Researcher: The target is a cyclophilin TM1367-like domain-containing protein from the TACK group. The binding site lies mostly on strands and loops and is rich in aromatic residues.

Target sequence: MGVDVAVPTSYRVRFELEGLGEAMGELVRIYAPRTVEALVRAMPIRGRAYPAEGYVYMQVPVSMGVEKPRREVEAGSIAYWPQARALCVYFKPFKPRQEVSLLGRVTENLEVFEGVKVGTPMLVKRVS

Starting minibinder, 68 residues: SELERQLRQLPEDTQRTIRRVMEKYRGDIREGRDFARRLIHRELVRQLGSRYSGAHLFHLTELFLDEQ

The two are predicted to dock like this:
Amino acid sequence: MGVDVAVPTSYRVRFELEGLGEAMGELVRIYAPRTVEALVRAMPIRGRAYPAEGYVYMQVPVSMGVEKPRREVEAGSIAYWPQARALCVYFKPFKPRQEVSLLGRVTENLEVFEGVKVGTPMLVKRVS
Amino acid sequence: SELERQLRQLPEDTQRTIRRVMEKYRGDIREGRDFARRLIHRELVRQLGSRYSGAHLFHLTELFLDEQ
């Protein structure tokens, strides 16, 4: 019986927001398999976060088309926004103008994203 | 407006550049909102992409279109 290399069903990630604190999230592979794997492979991702009404976004080094598209997301959703090439965290319900790929959810400290200012440094990394 | 609030957080010369691009392509919105979106964003990235996030420039483009 050899050691099997298994692809996890989900990845636990941490968002570190300079000057604000941290949040935890879970990326669920089956929601958007290619996008989740590409993002995890690119982690740690360091960039600048930007506020919008009800969400925060950060450009990521991943260029993907939409997977299992959504035009509505719940508070706590983590999604990929193909046209902006951005990772999004929604802290309120939202109906995106363009389809997004749902990736997972924030599991701890969602409220920290409400303090994001233009260009807030953010690190996203896999913790397990 | 949300667009103006976002723009005011940027250097004045950047604000002028963004407004100039937006005004240049305002007329194209009538012929196709998606087309105008692509033109505006592409031009903003061309002029500002070395210094500013493409995602942020895209968001500003979206805010502009929302106000039209």
């Amino acid at each position: 019986m050899g050691v099997d290399v298994a692809v996890p069903t989900s990845y636990r990630v941490r968002f570190e927001l300079e000057g604000l604190g941290e949040a935890m999230g879970e990326l669920v592979r089956i929601y958007a398999p290619r996008t989740v794997e590409a993002l995890v492979r690119a982690m740690p991702i360091r960039g600048r976060a930007y506020p919008a009404e009800g969400y925060v976004y950060m450009q990521v080094p991943v260029s993907m088309g939409v997977e299992k598209p959504r035009r509505e997301v719940e508070a706590g959703s983590i999604a990929y926004w193909p046209q902006a090439r951005a990772l999004c965290v929604y802290f309120k319900p939202f109906k995106p103008r363009q389809e997004v790929s749902l990736l997972g959810r924030v599991t701890e400290n969602l409220e920290v994203f409400e303090g994001v200012k233009v260009g807030t440094p953010m690190l996203v990394k896999r913790v397990s | 407006s949300e667009l103006e609030r976002q723009l005011r957080q940027l250097p004045e010369d950047t604000q002028r550049t963004i407004r100039r691009v937006m005004e240049k392509y305002r007329g194209d919105i009538r012929e196709g909102r998606d087309f105008a979106r692509r033109l505006i964003h592409r031009e903003l990235v061309r002029q500002l992409g070395s210094r500013y996030s493409g995602a942020h420039l895209f968001h500003l483009t979206e805010l502009f279109l929302d106000e039209q």

Modeller: All structures and binding effects here are computed, not measured. The binder's fourth helix lies against target Tyr50, Tyr57, Gln59 and Trp81, reaching Arg97 and Gln98. Its first helix touches target Pro51 and Val118. Every substitution is in the binder, and each variant is compared with the baseline, the best design so far.

Researcher: Does changing histidine 56 to isoleucine weaken binding?

Modeller: Yes, it is predicted to be far weaker, with no reliable pose. His56, in helix 4, rests against target Tyr50, and a branched side chain may be a poor replacement for its flat ring.

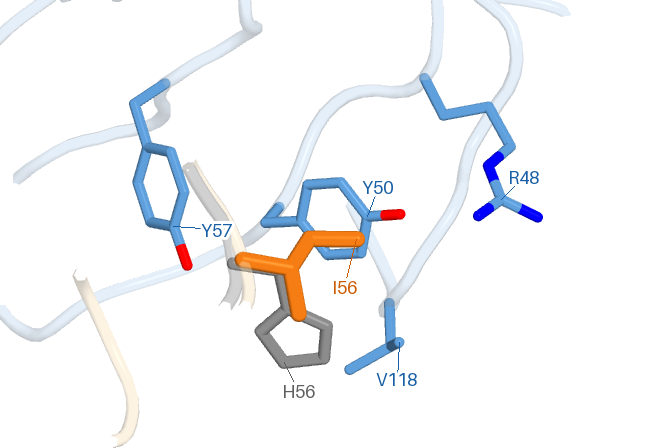
Histidine 56 to isoleucine, overlaid on the earlier pose near target Tyr50, with the old side chain gray, the new one orange and target residues blue. Each close-up shows one of several predicted models, with close polar atoms joined by dashes; the text goes by what most predictions agree on, which may be fewer bonds.

Researcher: Would alanine 55 to methionine give a firmer hold?

Modeller: No, a much looser one is predicted, and the placement is uncertain. Ala55 nestles against target Tyr57, Gln59 and Ala84, with a backbone hydrogen bond to Gln59. Methionine probably needs too much room.

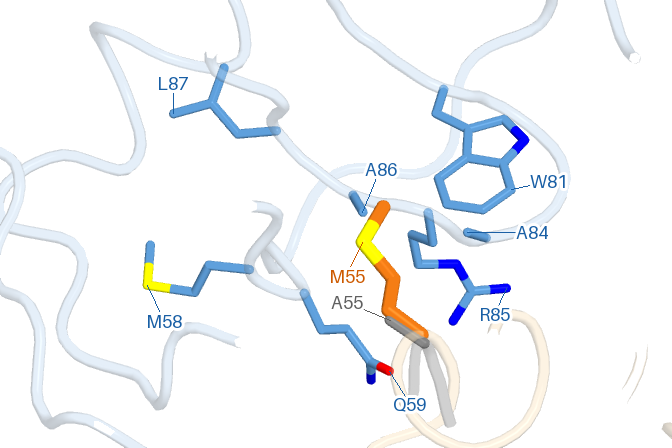
Alanine 55 to methionine, overlaid on the earlier pose near target Gln59, Trp81 and Ala84.

Researcher: How does alanine 55 to valine rank?

Modeller: Below the baseline in predicted binding. Val55 touches target Tyr50, Tyr57 and Gln59 but loses Ala84, and neither it nor binder Gly54 keeps its backbone bond to Gln59. Other contacts shift, with binder Arg5 gaining a salt bridge to target Glu53. Even modest bulk seems to displace the helix.

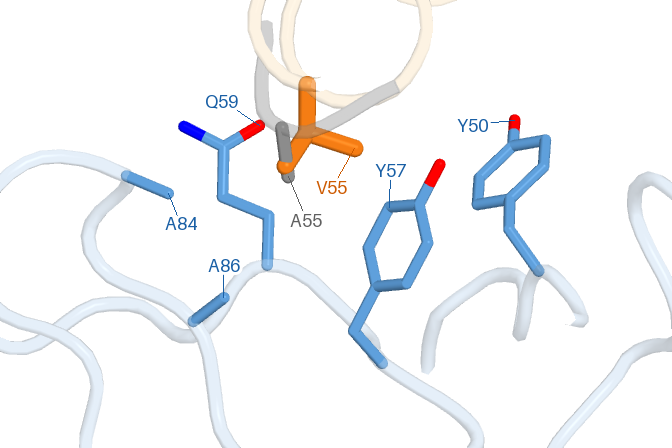
Alanine 55 to valine, with target Tyr50, Tyr57, Gln59 and Ala84.

Researcher: Does arginine 51 to tryptophan improve recognition?

Modeller: No, predicted recognition worsens greatly, with no dependable pose. Arg51, in helix 3, has no lasting target contact here, so the contacts do not explain this.

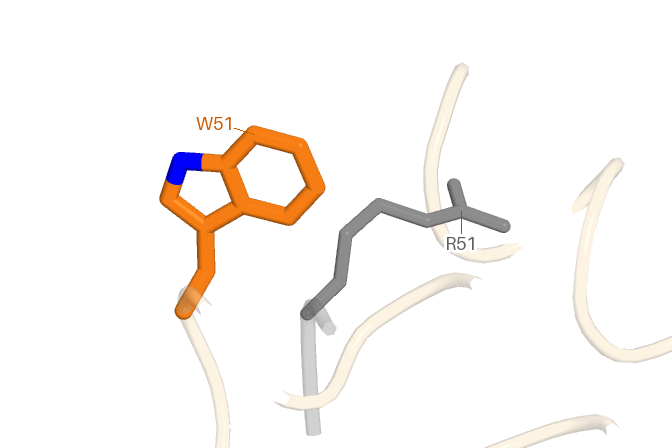
Arginine 51 to tryptophan, with no target residue close enough to draw.

Researcher: Is binding poorer with histidine 56 to phenylalanine plus phenylalanine 58 to tyrosine?

Modeller: No, it is predicted to be stronger, and this becomes the baseline. Phe56 keeps a ring against target Tyr50. Tyr58 still lies against target Trp81, Gln83 and Ala84, and hydrogen-bonds to Gln98, while binder Glu62 loses its bond to that residue. The backbones of binder Arg51 and Ser53 gain bonds to target Arg48 and Tyr50, respectively. Either substitution could be responsible.

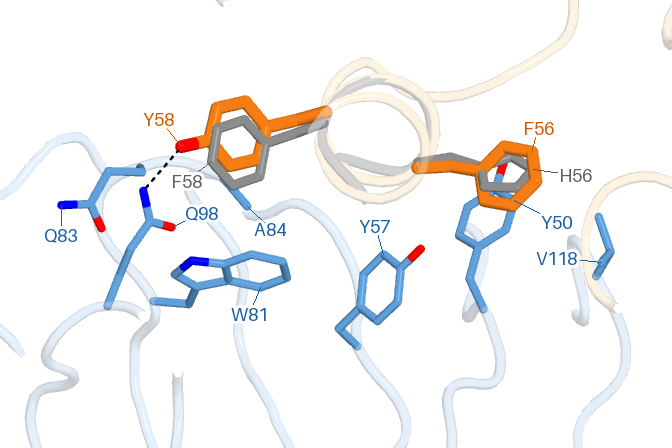
Histidine 56 to phenylalanine and phenylalanine 58 to tyrosine, with target Tyr50, Trp81 and Gln98.

Researcher: Would arginine 33 to glutamate, tyrosine 52 to tryptophan and aspartate 66 to phenylalanine tighten the grip?

Modeller: No, the predicted grip is far weaker and the pose unresolved. Arg33 has no persistent target contact, but loop residue Tyr52 touches target Val118, and Asp66 forms a salt bridge with target Arg97. Phenylalanine cannot make that bridge, though the blame cannot be assigned to one substitution.

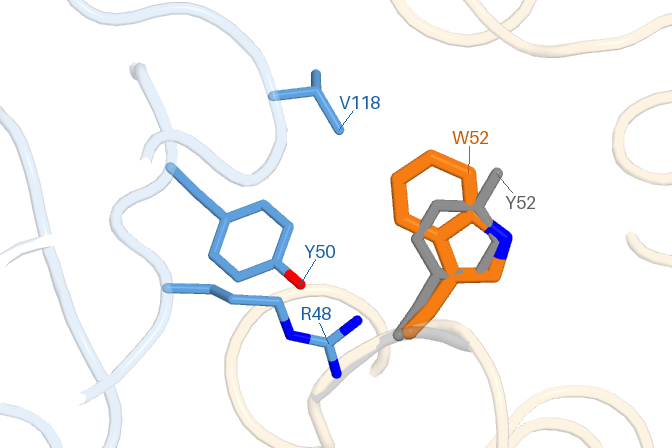
Tyrosine 52 to tryptophan, overlaid on the earlier pose near target Arg48, Tyr50 and Val118.

Researcher: Where do alanine 55 to glutamine, histidine 59 to glutamate and glutamate 62 to arginine together rank?

Modeller: Far below the baseline in the predictions, without a trustworthy pose. Glutamine may crowd position 55. Glutamate removes the His59 ring, which hydrogen-bonds to target Tyr57 and leans on Tyr57 and Trp81. Glu62 only grazes target Gln98. Their separate effects are unknown.

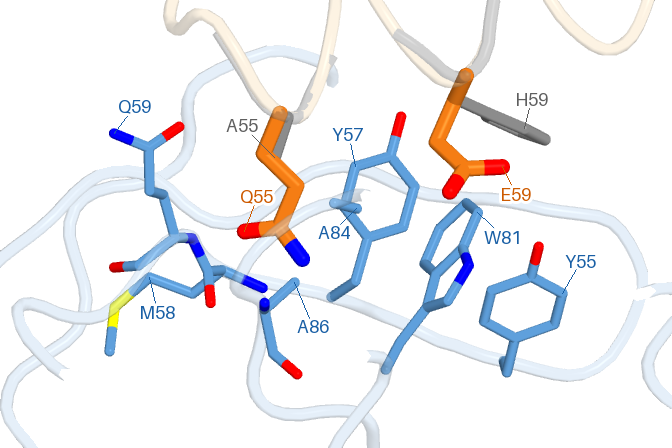
Alanine 55 to glutamine and histidine 59 to glutamate, overlaid on the earlier pose near target Tyr57, Gln59 and Trp81.

Researcher: Does glutamate 62 to phenylalanine aid recognition?

Modeller: No, computed recognition falls sharply, and no pose is convincing. Glu62's faint contact with target Gln98 hardly explains that, although a hydrophobic ring may sit badly beside polar Arg97 and Gln98.

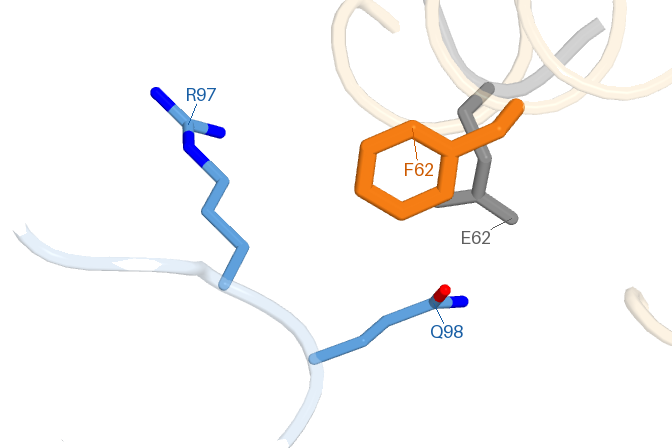
Glutamate 62 to phenylalanine, with target Arg97 and Gln98.

Researcher: Does serine 53 to leucine bind more poorly?

Modeller: Yes, far more poorly by prediction, with uncertain placement. Ser53, in the loop before helix 4, touches target Tyr50 and hydrogen-bonds to it through its backbone. This turn may depend on a small polar residue.

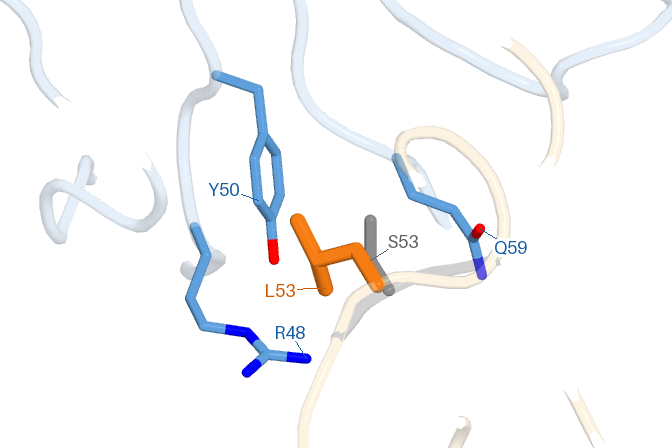
Serine 53 to leucine, overlaid on the earlier pose near target Arg48, Tyr50 and Gln59.

Researcher: Would glutamine 9 to arginine with aspartate 66 to glycine hold more firmly?

Modeller: No, the modelled hold is much weaker, and no clear pose emerges. Gln9, in helix 1, touches target Val118. Glycine removes the salt bridge to target Arg97 and may loosen helix 4. Either change could matter.

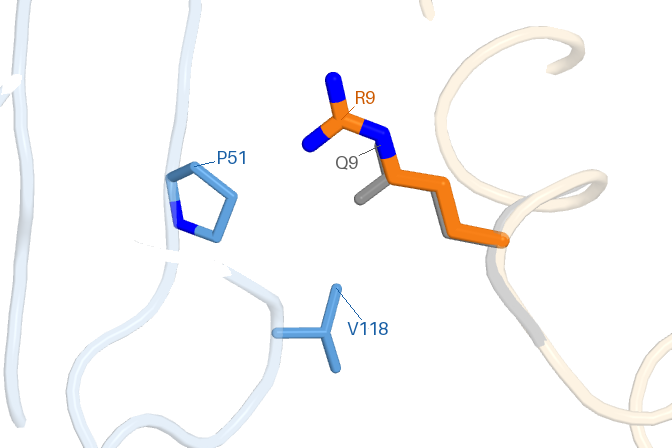
Glutamine 9 to arginine, overlaid on the earlier pose near target Pro51 and Val118.

Researcher: How does phenylalanine 56 to alanine compare?

Modeller: Its predicted binding is far below the baseline, with no credible pose. Alanine removes the ring against target Tyr50. Together with the isoleucine result, this suggests the position needs an aromatic side chain.

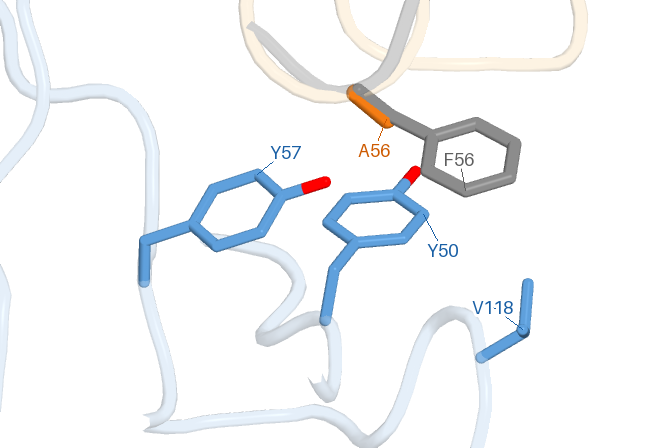
Phenylalanine 56 to alanine, overlaid on the earlier pose near target Tyr50, Tyr57 and Val118.

Researcher: Does arginine 51 to glutamate improve recognition?

Modeller: Yes, predicted recognition improves, and the substitution is kept. The backbone bond to target Arg48 persists. No salt bridge appears, but a negative charge plausibly suits Arg48's surroundings better than a positive charge or a bulky tryptophan.

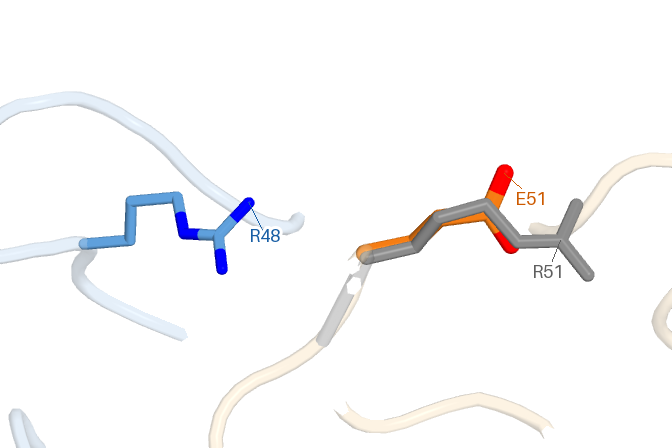
Arginine 51 to glutamate, with target Arg48.

Researcher: Is binding weaker with arginine 5 to lysine and histidine 59 to methionine?

Modeller: Yes, it is predicted to weaken. Lys5 loses Arg5's salt bridge to target Glu53. Met59 touches target Tyr55, Tyr57 and Trp81 but lacks histidine's hydrogen bond to Tyr57. Either polar loss could account for the drop.

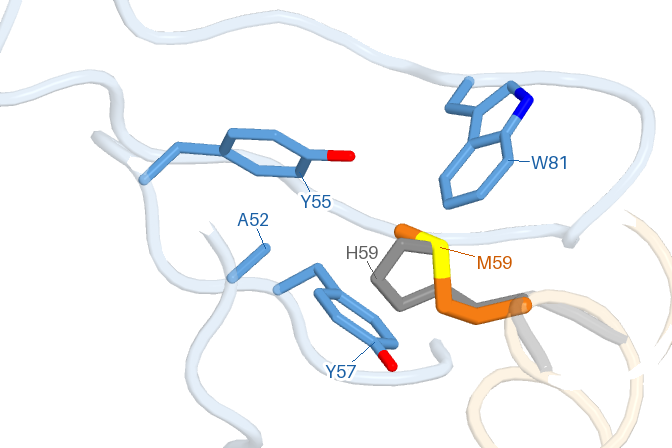
Histidine 59 to methionine, with target Tyr55, Tyr57 and Trp81.

Researcher: Would arginine 33 to methionine strengthen the hold?

Modeller: Yes, a firmer hold is predicted, making this the baseline. Arg33, in helix 3, sits near the like charge of target Arg97 in the preceding design. Met33 has no lasting target contact, so relief of repulsion may contribute. Binder Glu2 also gains contact with target Glu53, including a hydrogen bond to its backbone.

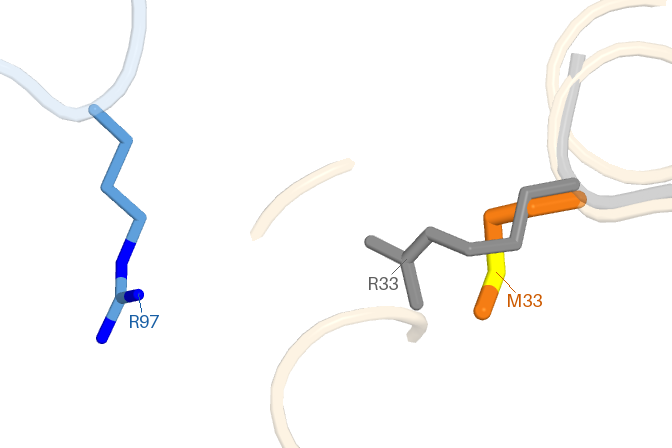
Arginine 33 to methionine, with target Arg97.

Researcher: Where does glycine 54 to serine rank?

Modeller: Above the baseline in predicted binding, so it is carried forward. Both residues make a backbone bond to target Gln59, leaving the gain unexplained by contacts. Serine may steady the start of helix 4.

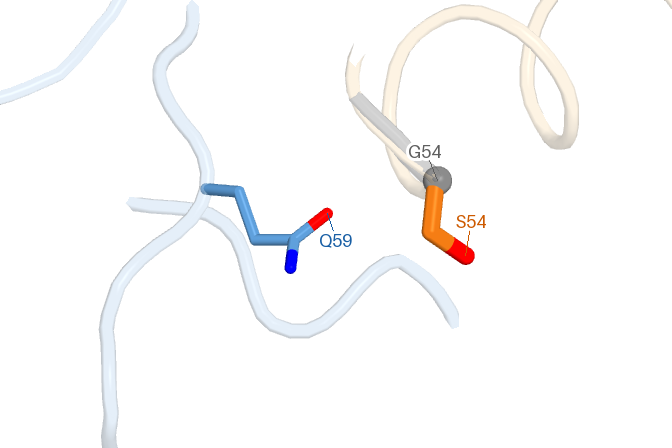
Glycine 54 to serine, with target Gln59.

Researcher: Do methionine 33 to arginine, arginine 37 to glutamine and tyrosine 58 to phenylalanine improve recognition?

Modeller: Yes, computed recognition improves, and all three stay. Arg33 is again near target Arg97, and position 37, in helix 3, makes no regular target contact before or after. Phe58 keeps target Trp81, Gln83 and Ala84 but loses Gln98. The contacts do not explain the gain, though evidently neither Met33 nor the tyrosine hydroxyl is essential.

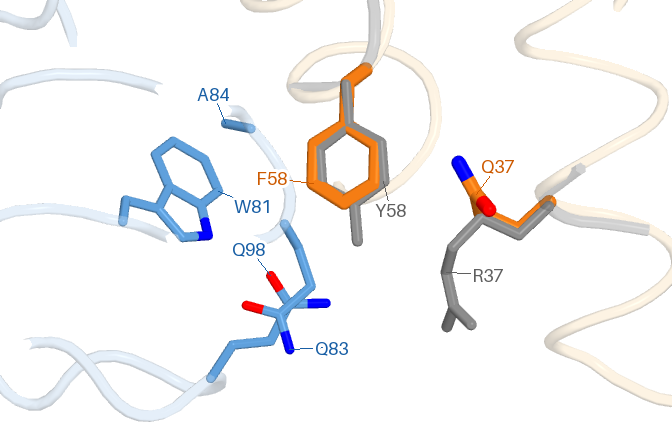
Tyrosine 58 to phenylalanine and arginine 37 to glutamine, with target Trp81, Gln83, Ala84 and Gln98.

Researcher: Does serine 53 to alanine weaken binding?

Modeller: Yes, greatly in the predictions, leaving no reliable pose. Since both alanine and leucine fare badly, size alone is an unlikely cause. Serine's hydroxyl may shape the loop that presents its backbone to target Tyr50.

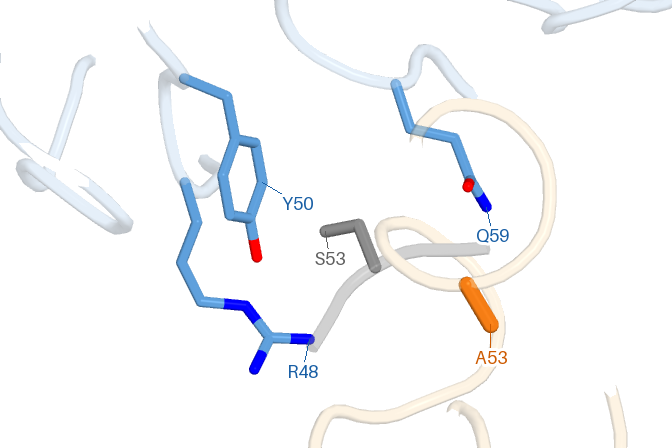
Serine 53 to alanine, overlaid on the earlier pose near target Arg48, Tyr50 and Gln59.

Researcher: Which design is best overall?

Modeller: The one that differs from the start by Gln37, Glu51, Ser54 and Phe56. It is predicted to bind far better, with a confidently modelled interface.

Final sequence: SELERQLRQLPEDTQRTIRRVMEKYRGDIREGRDFAQRLIHRELVRQLGSEYSSAFLFHLTELFLDEQ

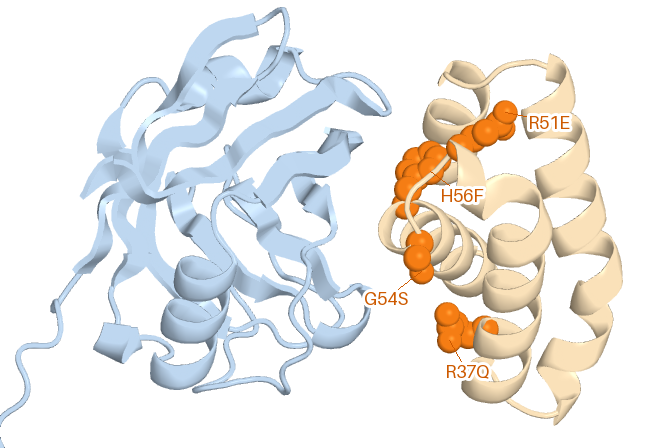
The final complex, with the target pale blue, the binder pale orange and side chains that differ from the start as orange spheres.

Researcher: What does this target want from a binder?

Modeller: The predictions favor a close-fitting helix 4 and preceding loop. That means Ser53 and an aromatic residue at 56 against target Tyr50, Ser54 and a small Ala55 with backbones bonded to target Gln59, and an aromatic residue at 58 against target Trp81. They also favor glutamate at 51 near target Arg48 and at 62 near target Gln98.

Binder His59 against target Tyr57, and the salt bridges from binder Arg5 to target Glu53 and binder Asp66 to target Arg97, look worth keeping, though these residues change only in combinations. The predictions argue against bulk at 55, losing the ring at 56 or the serine at 53, and large aromatics at 51 or 62.